Student: What is the target, and where does the binder sit?

Tutor: It is an SMI1/KNR4 family protein. The site spans several strands, a glycine-rich loop and parts of two helices, and the binder is a helical minibinder of 85 residues. The complexes are computed models, so every outcome is a prediction rather than a measurement.

Student: Here is the target: MTEARLPPGWTLQRVRDVSGDREALPLGPDRAVKWVGGGGLPEELRPEIVLGFHGLCLVKPVDDDDWYMGSLYDDGDIDCWSVYADLHGALRGL

And here is the starting binder: SAVEELIEVIDEQEELLKEIGPSLTVEQAARIVALRDRRSEAMEKVQDEVDPETLVRLREAFATVIAPLQREVRENPEVFAQLNQ

What does the swap L55A, in binder helix 3, do?

Tutor: That design is far inferior to the start by the score. Leu55 only grazes target Ser19, yet alanine leaves no reliable pose. So slight a contact doesn't explain that; perhaps leucine supports the binder's own fold.

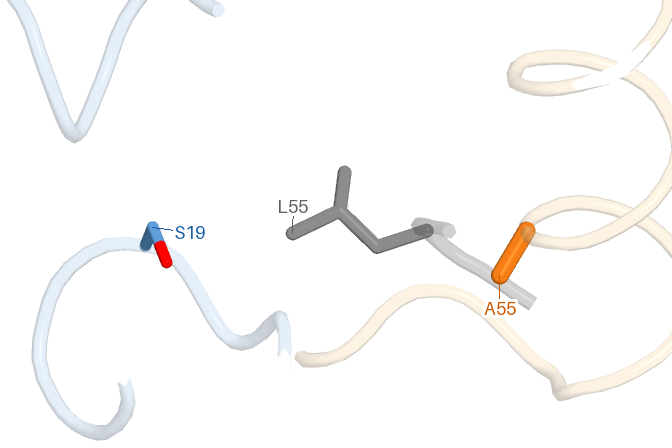
L55A laid onto the earlier pose near target Ser19, with the old side chain gray, the new one orange and target residues blue. In every panel, a dashed line is a polar contact in that particular model; the discussion ignores those that don't recur across predictions.

Student: And R71E, further along that helix?

Tutor: By the score it is far inferior to the start. Arg71 just brushes target Tyr73, and with glutamate the binder cannot be placed confidently. A negative charge may be unwelcome near target Asp79.

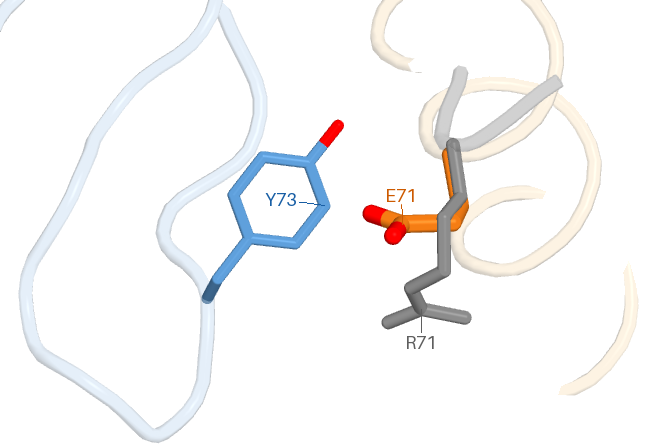
R71E laid onto the earlier pose, with target Tyr73.

Student: What about R71L together with I66V?

Tutor: The pair is inferior by the score, so the start remains the running best. Leu71 rests against target Tyr73, but the shorter Val66 hardly reaches target Trp81, which Ile66 packs against. Polar links to target Leu91 and Arg92 also vanish. Neither swap can be blamed alone.

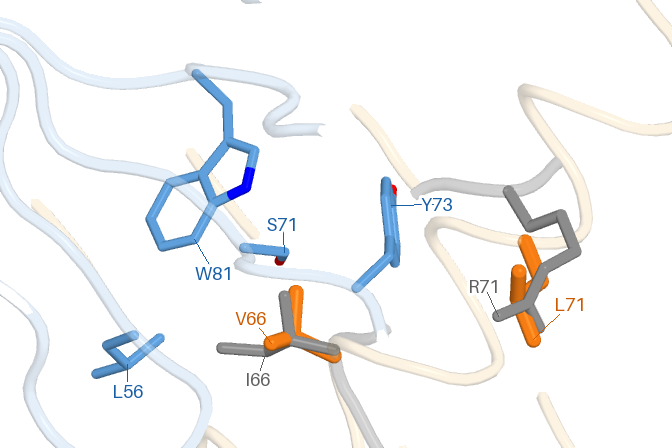
I66V and R71L, with target Leu56, Ser71, Tyr73 and Trp81.

Student: How about M43Y in helix 2 with A67V in helix 3?

Tutor: This design is far inferior by the score. Originally Met43 lies against target Leu94 and Ala67 skims target Tyr73; afterwards there is no dependable pose. Either bulkier side chain might crowd the interface.

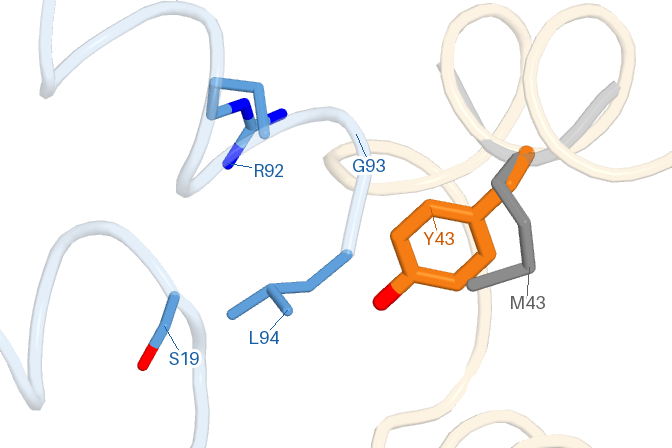
M43Y laid onto the earlier pose, with target Ser19, Arg92, Gly93 and Leu94.

Student: What happens with F80M, in helix 4?

Tutor: It is far superior by the score and becomes the running best. Phe80 scarcely meets target Gly39 and Gly40, whereas Met80 settles on Gly39. A flexible chain plausibly fits this loop better than a rigid ring. Elsewhere, binder Phe62 gains packing on target Leu56 and Trp81, though binder Glu60 loses its hydrogen bond to target His54.

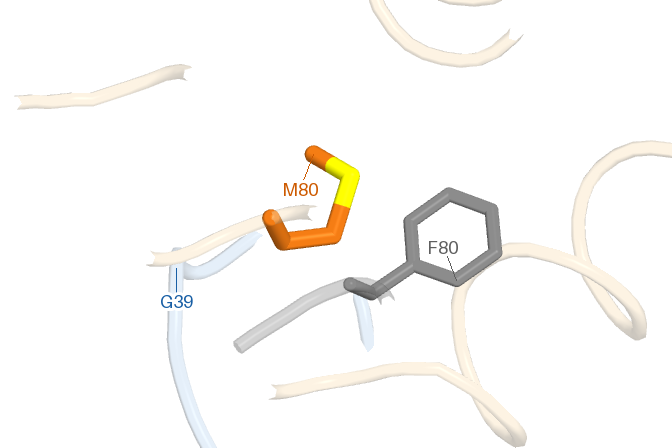
F80M, with target Gly39.

Student: Keeping Met80, what does R36F in helix 2 do?

Tutor: The result is far inferior by the score. Both side chains lean on target Trp81, but among other shifts, binder Arg74 loses its salt bridge to target Asp79. That may contribute, though the local packing offers no explanation.

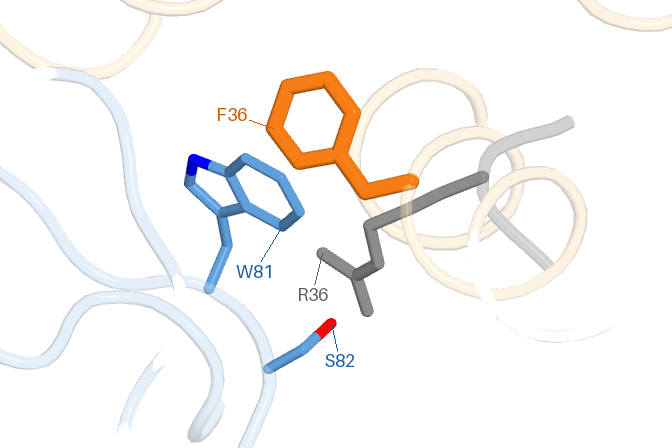
R36F, with target Trp81 and Ser82.

Student: And R59E, in helix 3?

Tutor: It is far inferior by the score. Arg59 hydrogen-bonds to the backbone of target Ser19 and Leu94 and packs against Leu94. Glutamate cannot donate such bonds, which may be why no convincing pose remains.

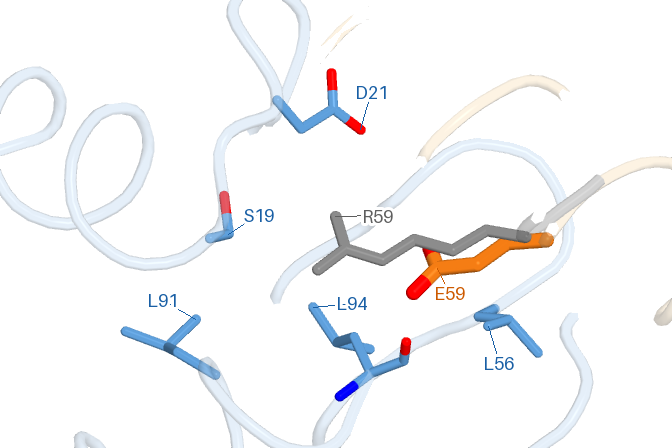
R59E laid onto the earlier pose, with target Ser19, Asp21, Leu56 and Leu94.

Student: What about Q47M, in helix 2?

Tutor: By the score it is about level with the running best, so Gln47 stays. Glutamine hydrogen-bonds to target Leu91 and Arg92, while methionine simply packs against target Ser19 and Arg92. The added packing may offset the lost bonds.

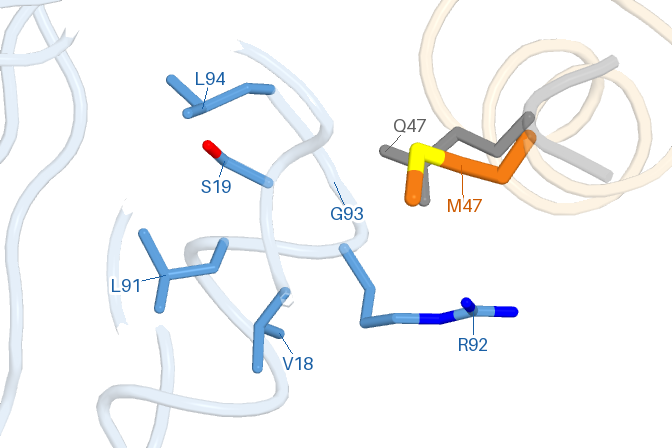
Q47M, with target residues including Ser19, Leu91 and Arg92.

Student: How does E60I, in helix 3, fare?

Tutor: It is superior by the score and is carried forward. Both residues lie against target His54, but glutamate no longer hydrogen-bonds there, so a nonpolar chain may cover the ring at less cost than a charged one. The backbone of binder Ala67 also gains a hydrogen bond to target Tyr73.

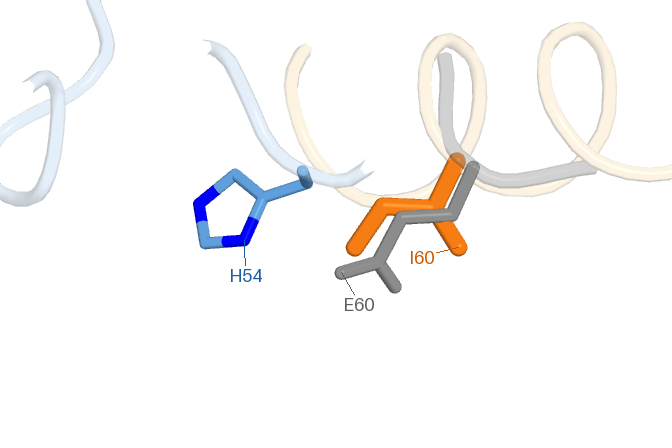
E60I, with target His54.

Student: And M43K in helix 2 with Q70M in helix 3?

Tutor: Together they are superior by the score, and both join the running best. Met43 by now only grazes the end of the target chain, whereas Lys43 hydrogen-bonds to the backbone of target Arg92 and Leu94 and packs against Gly93 and Leu94. Met70 keeps glutamine's contact with target Trp81 and adds target Val36. An amine suits exposed backbone oxygens and methionine suits a nonpolar patch, but the credit can't be divided.

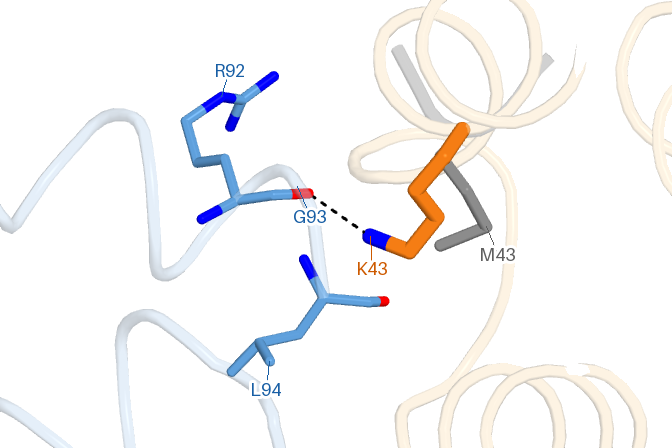
M43K, with target Arg92, Gly93 and Leu94.

Student: What do F62I and R74E, both in helix 3, do?

Tutor: They make the design far inferior by the score, with no trustworthy pose. Phe62 spans target Leu56 and Trp81, while Arg74 touches target Val36 and forms a salt bridge with Asp79. Losing the ring, setting acid against acid, or both could be responsible.

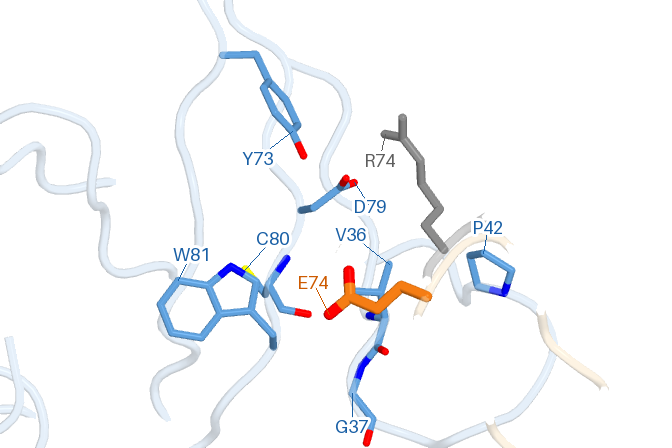
R74E laid onto the earlier pose, with target residues including Val36, Asp79 and Trp81.

Student: Back at binder position 59, what about R59M?

Tutor: By the score that is far inferior. Arginine bonds to the backbone of target Ser19 and Leu94 and rests on Leu56 and Leu94; methionine gives no reliable placement. Since neutral and acidic replacements both fare badly, arginine's charged, hydrogen-bonding tip probably matters.

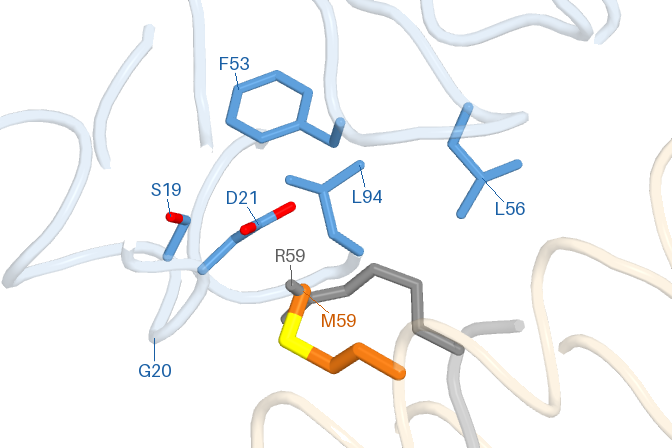
R59M, with target residues including Ser19, Leu56 and Leu94.

Student: And I66Q, in the same helix?

Tutor: It roughly ties by the score, and Ile66 is retained. Glutamine packs against target Trp81 as isoleucine does, suggesting that reaching the ring counts for more here than being nonpolar.

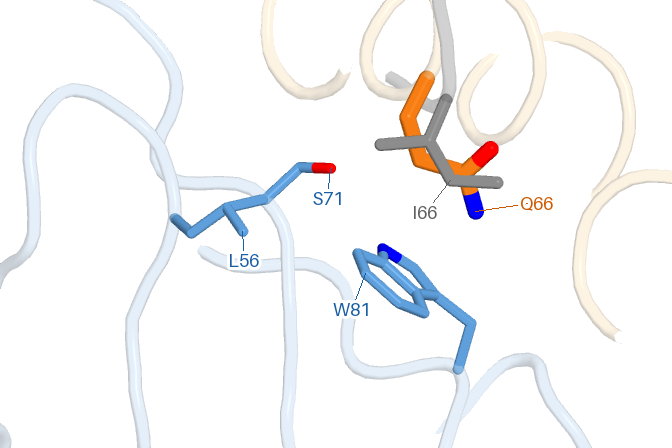
I66Q, with target Leu56, Ser71 and Trp81.

Student: What about D48H in helix 2 with V56T in helix 3?

Tutor: That design is far inferior by the score. Asp48 has a salt bridge to target Arg92, while His48 finds no lasting contact. Thr56 keeps valine's contact with target His54 but loses target Asp21. The binder also shifts, and its Arg36 leaves target Trp81. The bridge may help anchor the pose, but neither swap is tested alone.

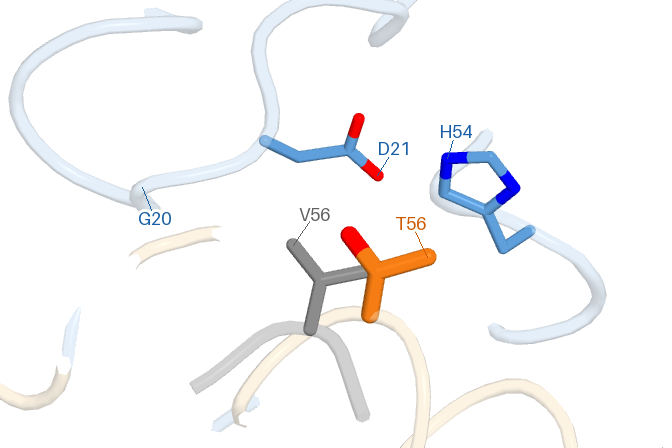
V56T, with target Gly20, Asp21 and His54.

Student: How does R74N do, late in helix 3?

Tutor: It is inferior by the score. Asparagine still touches target Val36 but gives up both the packing and the salt bridge with target Asp79, the likely cost.

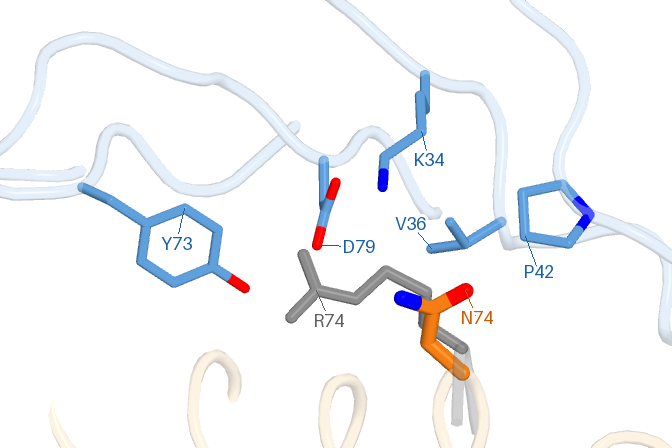
R74N, with target residues including Val36, Tyr73 and Asp79.

Student: And R74V?

Tutor: Also inferior by the score, so Arg74 stays. Valine likewise keeps target Val36 and loses Asp79, and new packing elsewhere on target Gly55 and Tyr73 doesn't appear to compensate. Polar and nonpolar replacements thus both point to the charge pair.

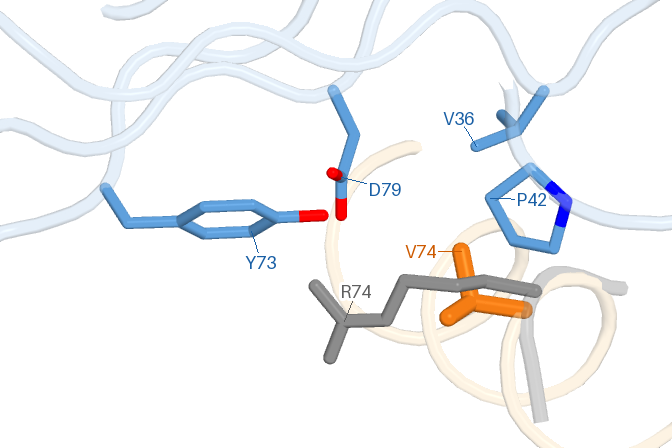
R74V, with target Val36, Pro42, Tyr73 and Asp79.

Student: Which design is best overall?

Tutor: The one carrying F80M, E60I, M43K and Q70M. It is far superior to the start by the score, and its interface is predicted with confidence. Its sequence is: SAVEELIEVIDEQEELLKEIGPSLTVEQAARIVALRDRRSEAKEKVQDEVDPETLVRLRIAFATVIAPLMREVRENPEVMAQLNQ

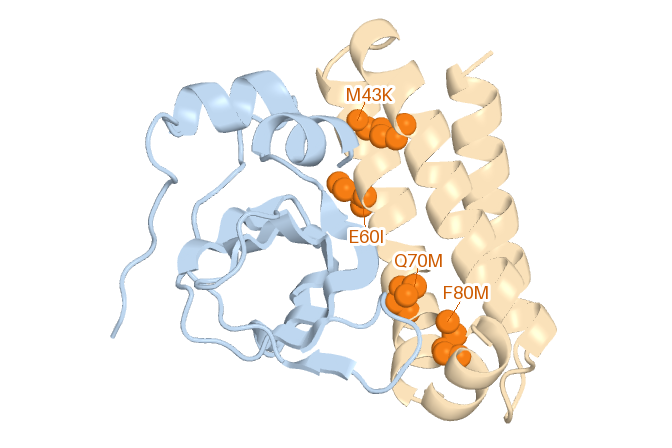
The final complex, with the target pale blue, the binder pale orange and side chains that differ from the start as orange spheres.

Student: So what does this target want from a binder?

Tutor: The predictions favor positively charged hydrogen-bond donors facing the target backbone from Arg92 to Leu94. Binder Arg59 has the clearest support, joined by Arg39 and Lys43. They also favor two salt bridges, binder Arg74 to target Asp79 and, less certainly, binder Asp48 to target Arg92.

For packing, they favor nonpolar Ile60 on target His54 and flexible Met80 on target Gly39, with binder Arg36, Phe62, Ile66 and Met70 around target Trp81. The evidence for Lys43, Phe62 and Met70 comes only from paired swaps. Binder position 47 tolerates methionine, and position 66 glutamine.

They argue against replacing binder Arg36, Arg59 or Arg74, placing glutamate at 71, or trimming Leu55 to alanine, even though that leucine hardly meets the target.